Student: A tyrosine, the second of an adjacent pair in a loop, stands out at this site on an arthropod low molecular weight phosphotyrosine protein phosphatase.

The target is: MSDKRGVLFVCLGNICRSPIAEAVFQKLLDQRGLNDRWFCDSAATADYHTGEMPDHRAIKVLQENGIETKHRARRIKKDDFQRFEFIFGMDTNNIDSMKRFAPKGTESKIQLLGDYHPDGAQIIEDPYYLGGIDGFYANYDQCKKCCEAFLDKMSK

The starting minibinder, of 87 residues, is: QKYTLTKAQEELLDEIMARLKKIFAERGITDFKSKKDRKKAEEVFREMALGKLPGASKEFVEFMKNPEKRRAAVRVFDDFMIDLAAQ

Modelled complex:
Amino acid sequence: MSDKRGVLFVCLGNICRSPIAEAVFQKLLDQRGLNDRWFCDSAATADYHTGEMPDHRAIKVLQENGIETKHRARRIKKDDFQRFEFIFGMDTNNIDSMKRFAPKGTESKIQLLGDYHPDGAQIIEDPYYLGGIDGFYANYDQCKKCCEAFLDKMSK
Amino acid sequence: QKYTLTKAQEELLDEIMARLKKIFAERGITDFKSKKDRKKAEEVFREMALGKLPGASKEFVEFMKNPEKRRAAVRVFDDFMIDLAAQ
Repeated sequence: MSDKRGVLFVCLGNICRSPIAEAVFQKLLDQRGLNDRWFCDSAATADYHTGEMPDHRAIKVLQENGIETKHRARRIKKDDFQRFEFIFGMDTNNIDSMKRFAPKGTESKIQLLGDYHPDGAQIIEDPYYLGGIDGFYANYDQCKKCCEAFLDKMSK
Repeated sequence: QKYTLTKAQEELLDEIMARLKKIFAERGITDFKSKKDRKKAEEVFREMALGKLPGASKEFVEFMKNPEKRRAAVRVFDDFMIDLAAQ
């Protein structure tokens, strides 16, 4: 544990939703001058895409919003539950997978990111098997609003 | 919690998986332990879900429009791919 508070974003493959959430959160940290207090990362519940760049549609949506990423997909590991204070799944499958994997006594760190949405709790749905890019725009908007609300709540 | 498939929905997904396997063979997707062929298999599954392939039913395309059903179908697909890789 460093003197910083860690946030981990998790989805199935770590190429669509969680890289968007990570990149958005990092941009917010930069904009608010919070890098001395916070850090973030993202990971997958599966190894299907380990080592890959994010999906080109995720990269496109981020780039249109002035955000770059160099993230490469990785699988979640046991020590992530020590390194990170907050661990956010995108959907209920992510939550279930993480709860089965989590070391004893760390399960309370696992939450849905979408529970922070200012319009009420939402699921951040997997856009990978949908056609086109619209699901990625929706993911971006959800991640931005949830991350903003989270950081607002954490500042008093 | 987790969406539970009906028996009819399980049969639909089993039929879809069998059709996917035939298409994998036709396209030379045979190394189910490789990430390259896994990605190609994912593309075939997406095409089927979007109604862009022979063997995609209207019933399956409608199934994949529902988020809970889609999550269940993706889990079935992933388990199927694991089973193929184990052979």

How do they meet?

Tutor: That tyrosine is the target's Y129, and binder helices 2 and 4 both lie against it. However plausible, all the structures and binding effects here are computed, not measured.

Student: Say whether the binder substitution R71Y raises binding.

Tutor: It doesn't; predicted binding drops sharply. On helix 4, R71 rests against the target's D91 and forms a salt bridge with its E125. A bulky neutral ring may suit this acidic patch poorly, but the variant has no reliable pose to inspect. The start remains the running best.

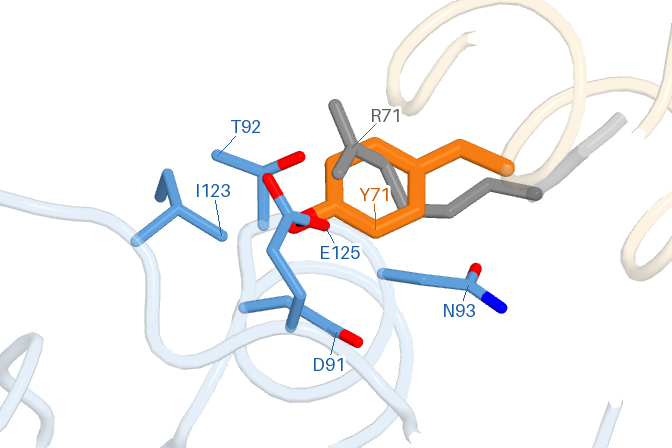
R71Y is shown near target D91, N93 and E125, with the old side chain gray, the new one orange and target residues blue. Each close-up shows one of several predicted models, with close polar atoms joined by dashes; a bond that most other predictions lack is treated as absent in the text.

Student: How does K2R+E42L bind compared with the running best?

Tutor: More tightly, by prediction. On helix 2, E42 hydrogen-bonds to target H49 and Y128; leucine gives up those bonds and nestles among target Y48, Y128 and Y129. In a binder loop, K2 has no lasting contact, whereas R2 touches target T92 and pairs with D96. Nonpolar packing among tyrosines plausibly helps, but this round cannot separate the two substitutions. Both carry forward.

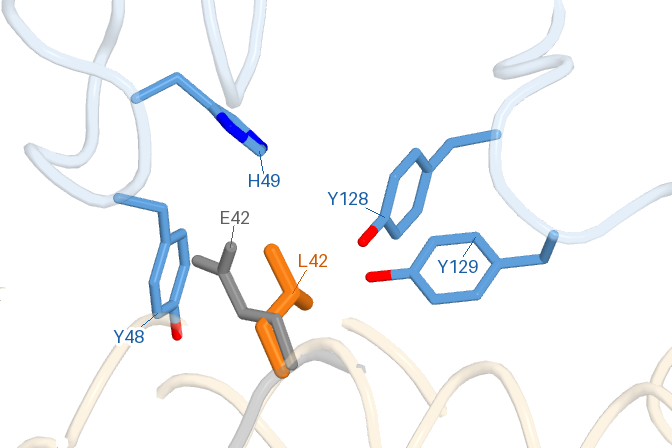
E42L is shown among target Y48, H49, Y128 and Y129, with the old binder laid onto the new pose.

Student: Could F45A cost the binder some of its grip?

Tutor: No, the modelled grip stays about as before. The F45 ring on helix 2 lies against target Y129, which alanine hardly reaches, and binder L42 and R70 also lose touch with that tyrosine. The contacts don't explain why this costs so little. F45 stays.

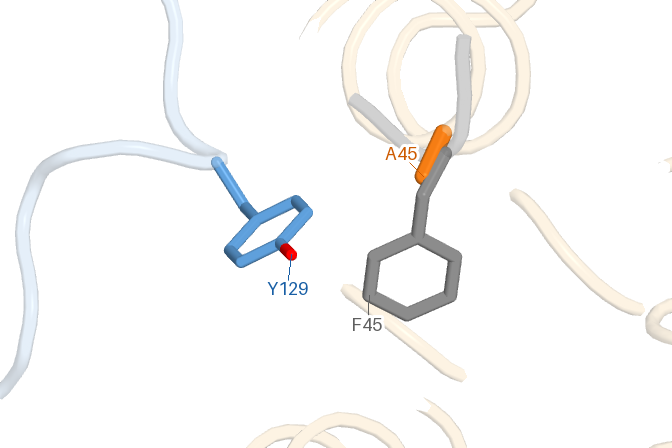
F45A is shown beside target Y129.

Student: Does R38Q+K39Q help or hurt?

Tutor: It hurts predicted binding. These helix 2 residues form salt bridges, R38 with target D47 and K39 with target E52. Both glutamines touch target Y48, and Q39 hydrogen-bonds to its backbone and to E52. Neutral amides seem a poor exchange for positive charges beside this acidic loop, though neither substitution can be blamed alone. The pair is dropped.

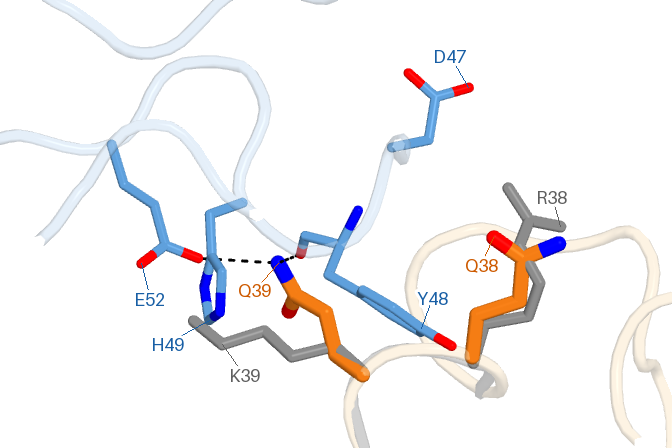
R38Q+K39Q is shown with target D47, Y48, H49 and E52.

Student: If we make P67H, do we lose affinity?

Tutor: No, predicted affinity is about level. Proline and histidine both lean on target E125 from helix 4, and histidine adds no hydrogen bond, which may be why little changes. The running best keeps P67.

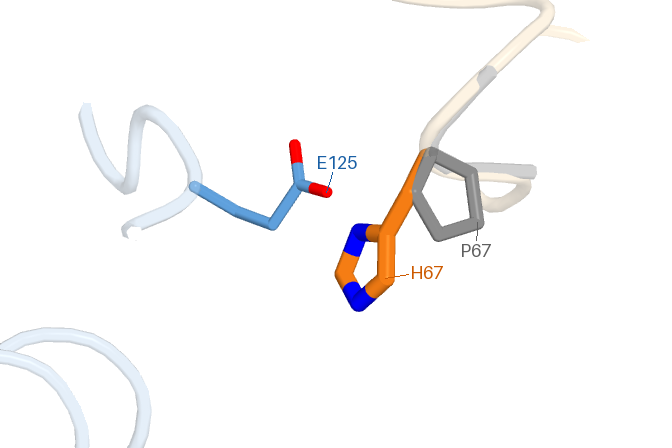
P67H is shown next to target E125.

Student: Say whether R46T raises binding.

Tutor: It doesn't; it lowers computed binding. From helix 2, R46 hydrogen-bonds to the backbone of target Y128, despite lying near the target's positive R57. Threonine still touches Y128 and Y129 but loses that bond, and binder L50 parts from target L130. Those losses apparently outweigh any relief from repulsion, so R46 stays.

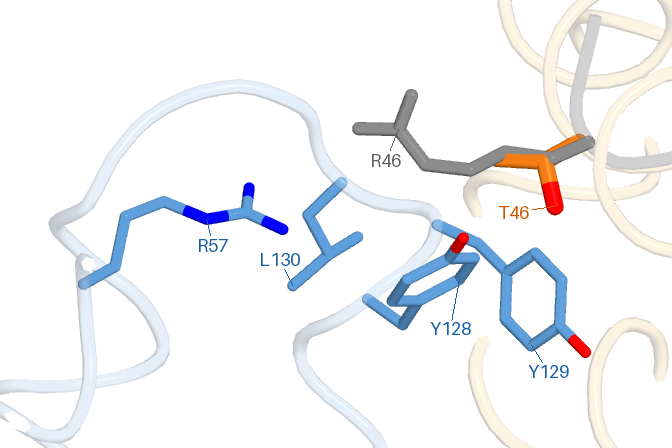
R46T is shown with target R57, Y128, Y129 and L130.

Student: Describe how R46I binds compared with the running best.

Tutor: It is predicted to bind more weakly. Isoleucine also touches both tyrosines without the backbone bond. Binder L42 loses contact with them, and L50 again leaves target L130. Since polar and nonpolar branched replacements both fall short, arginine's reach and hydrogen bonding probably matter. R46 is retained.

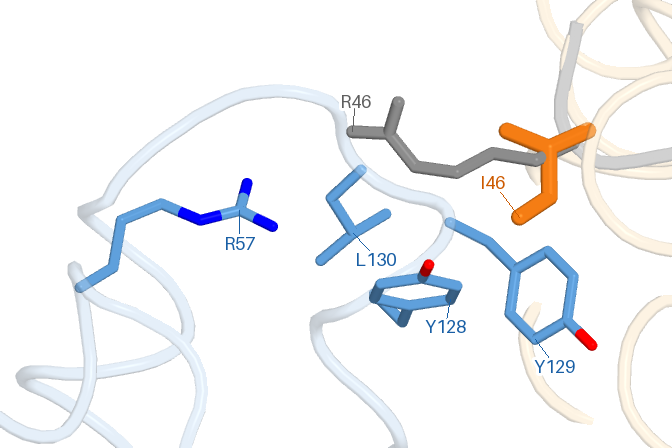
R46I is shown with target R57, Y128, Y129 and L130.

Student: Could K39Y+P67R cost some grip?

Tutor: Yes, the modelled grip loosens greatly. Y39 touches target H49 in place of lysine's salt bridge to E52, while R67 lies against target E125 as proline does. Binder R75 gains a bridge to target D96, evidently too little compensation. Both rounds removing K39 fare worse, which casts suspicion on its lost charge, but neither isolates it. Neither substitution is kept.

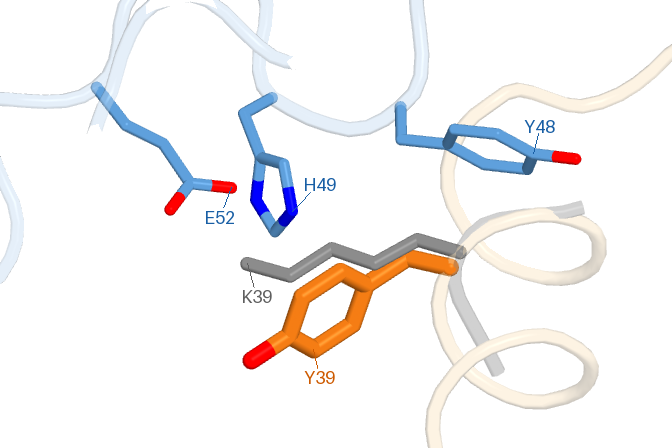
K39Y is shown near target Y48, H49 and E52.

Student: Does R2S help or hurt?

Tutor: Neither, in the prediction. Serine gives up the binder loop's contact with target T92 and its salt bridge to D96, and binder R71 slips off target I123. That bridge thus looks dispensable, suggesting that E42L supplies most of the earlier gain. R2 remains in the running best.

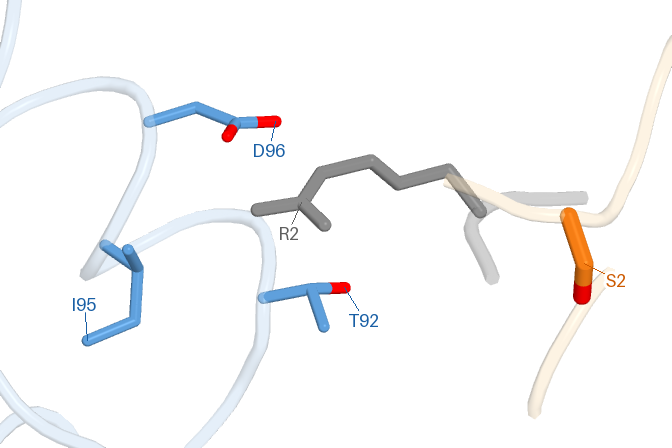
R2S is shown near target T92, I95 and D96.

Student: If we make K35Q, do we lose affinity?

Tutor: No, we gain predicted affinity. In the running best, K35 on helix 2 simply rests against target D47. Glutamine keeps that contact and hydrogen-bonds to the backbone of D47 and Y48, while binder L42 gains contact with target H49. An amide can both donate and accept hydrogen bonds, which probably suits this loop's exposed backbone. K35Q carries forward.

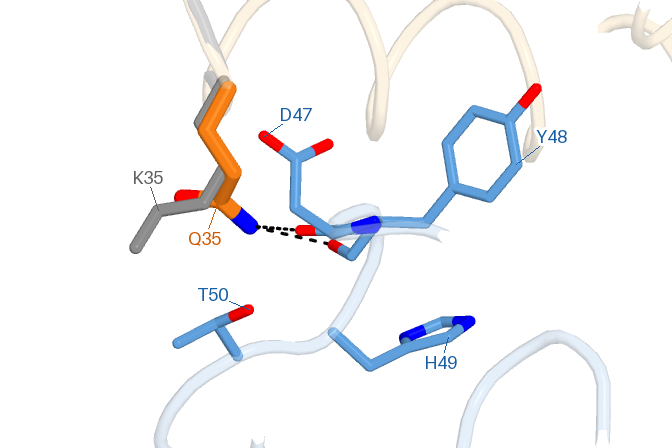
K35Q is shown along target D47, Y48, H49 and T50.

Student: Say whether L42F+R71H raises binding.

Tutor: It doesn't; computed binding is essentially flat. F42 keeps target Y48 and H49 and reaches L12, but leaves Y128 and Y129. H71 holds target E125 by a hydrogen bond instead of a salt bridge. Meanwhile, binder R70 gains a bridge to E125, and R46 loses its bond to the target's backbone. Gains and losses may cancel, and neither substitution is adopted.

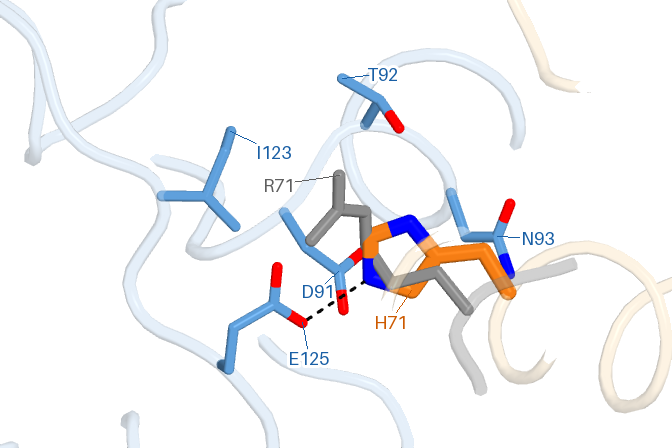
R71H is shown with target D91, N93, I123 and E125.

Student: How does R38K compare with the running best?

Tutor: It is expected to bind about equally. Lysine preserves both the salt bridge to target D47 and the contact with Y48, so either positive side chain seems to serve. Nearby, binder Q35 loses its hold on D47, while K39 picks up target H49. R38 stays.

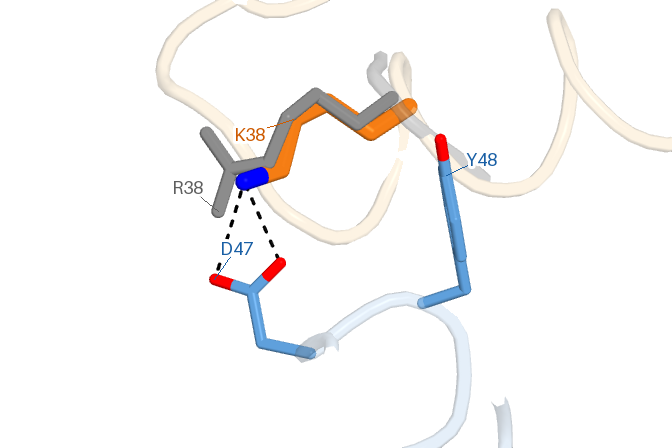
R38K is shown beside target D47 and Y48.

Student: Could R71K loosen the grip?

Tutor: No, the predicted grip is much the same. Lysine loses target I123 but keeps the D91 contact, the E125 salt bridge and the backbone hydrogen bond to N93. Arginine, lysine and histidine all offer E125 a polar partner, something tyrosine may be poorly shaped to do here. R71 is retained.

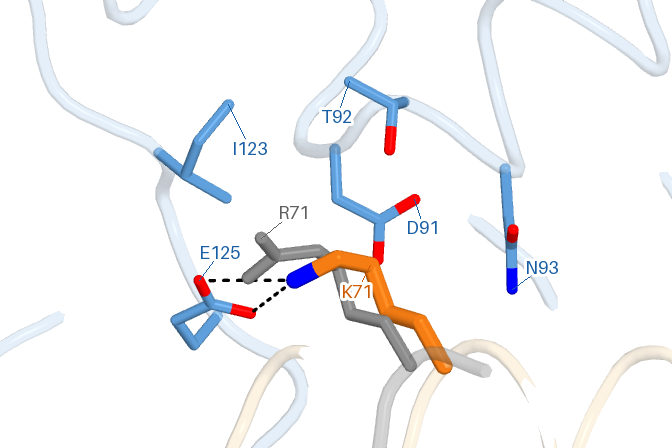
R71K is shown with target D91, N93, I123 and E125.

Student: Does E43D help or hurt?

Tutor: Neither, as modelled. This helix 2 position only grazes target Y128 with either acid, so shortening it presumably matters little. Binder K39 adds contacts with target Y48 and H49 without evident benefit. E43 stays.

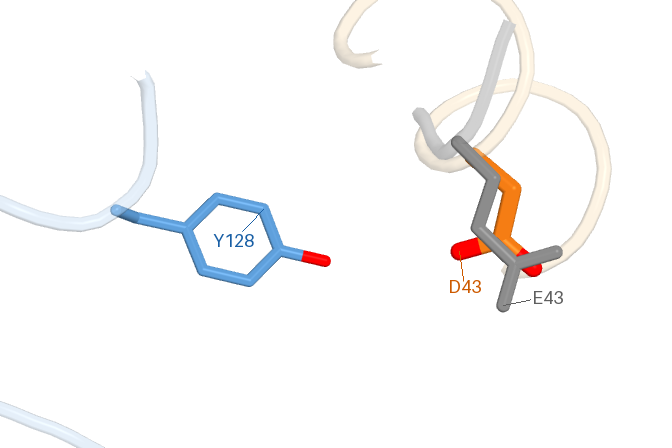
E43D is shown near target Y128.

Student: If we make L42I, do we lose affinity?

Tutor: No, predicted affinity rises. Leucine touches target Y48, H49, Y128 and Y129, whereas isoleucine keeps only Y48 and Y128. Elsewhere, though, binder A49 meets target Y129, binder M81 meets Y48, and binder R70 hydrogen-bonds to the backbone of target D126. Branching nearer the main chain may let both helices settle more snugly. L42I carries forward.

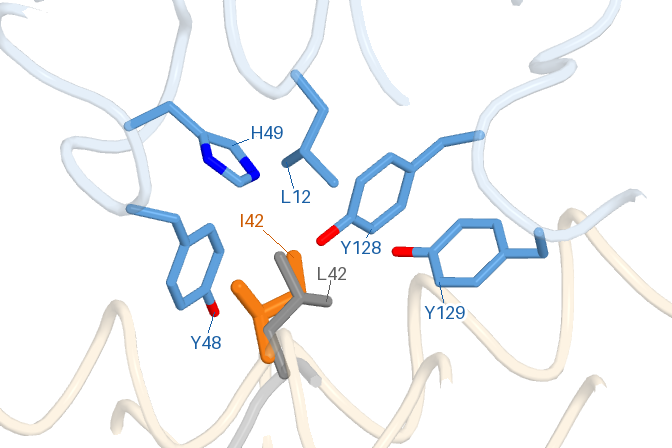
L42I is shown among target L12, Y48, H49, Y128 and Y129.

Student: Which design is best overall?

Tutor: The one carrying K2R+K35Q+E42I relative to the start. Its predicted binding is far better, and its interface is modelled with confidence.

Its sequence is: QRYTLTKAQEELLDEIMARLKKIFAERGITDFKSQKDRKKAIEVFREMALGKLPGASKEFVEFMKNPEKRRAAVRVFDDFMIDLAAQ

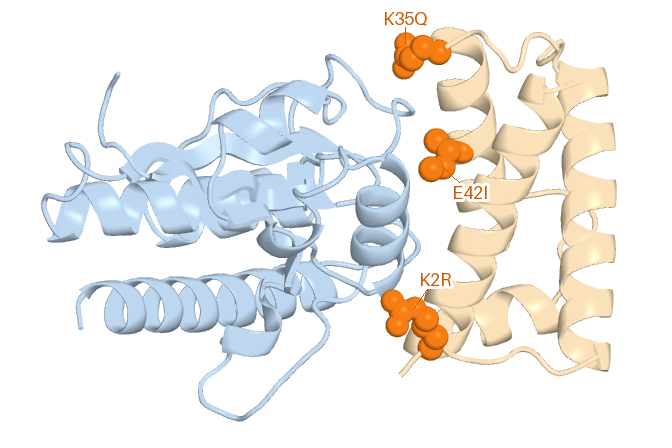
The whole final complex is shown with the target pale blue, the binder pale orange and side chains that differ from the start as orange spheres.

Student: So what does this target want from a binder?

Tutor: The predictions favor nonpolar packing against its tyrosines, with polar contacts around them. On binder helix 2, that means an aliphatic residue at 42, with isoleucine the best tried, and glutamine at 35 for the backbone of target D47 and Y48. They also favor positive residues at 38 and 39, facing target D47 and E52, and arginine at 46 to reach the backbone of target Y128. On helix 4, position 71 suits arginine or lysine opposite target E125.

Binder positions 2, 43, 45 and 67 tolerate the single substitutions tried. The predictions argue against tyrosine at 71, short branched residues at 46, and combinations that strip positive charge from 38 and 39.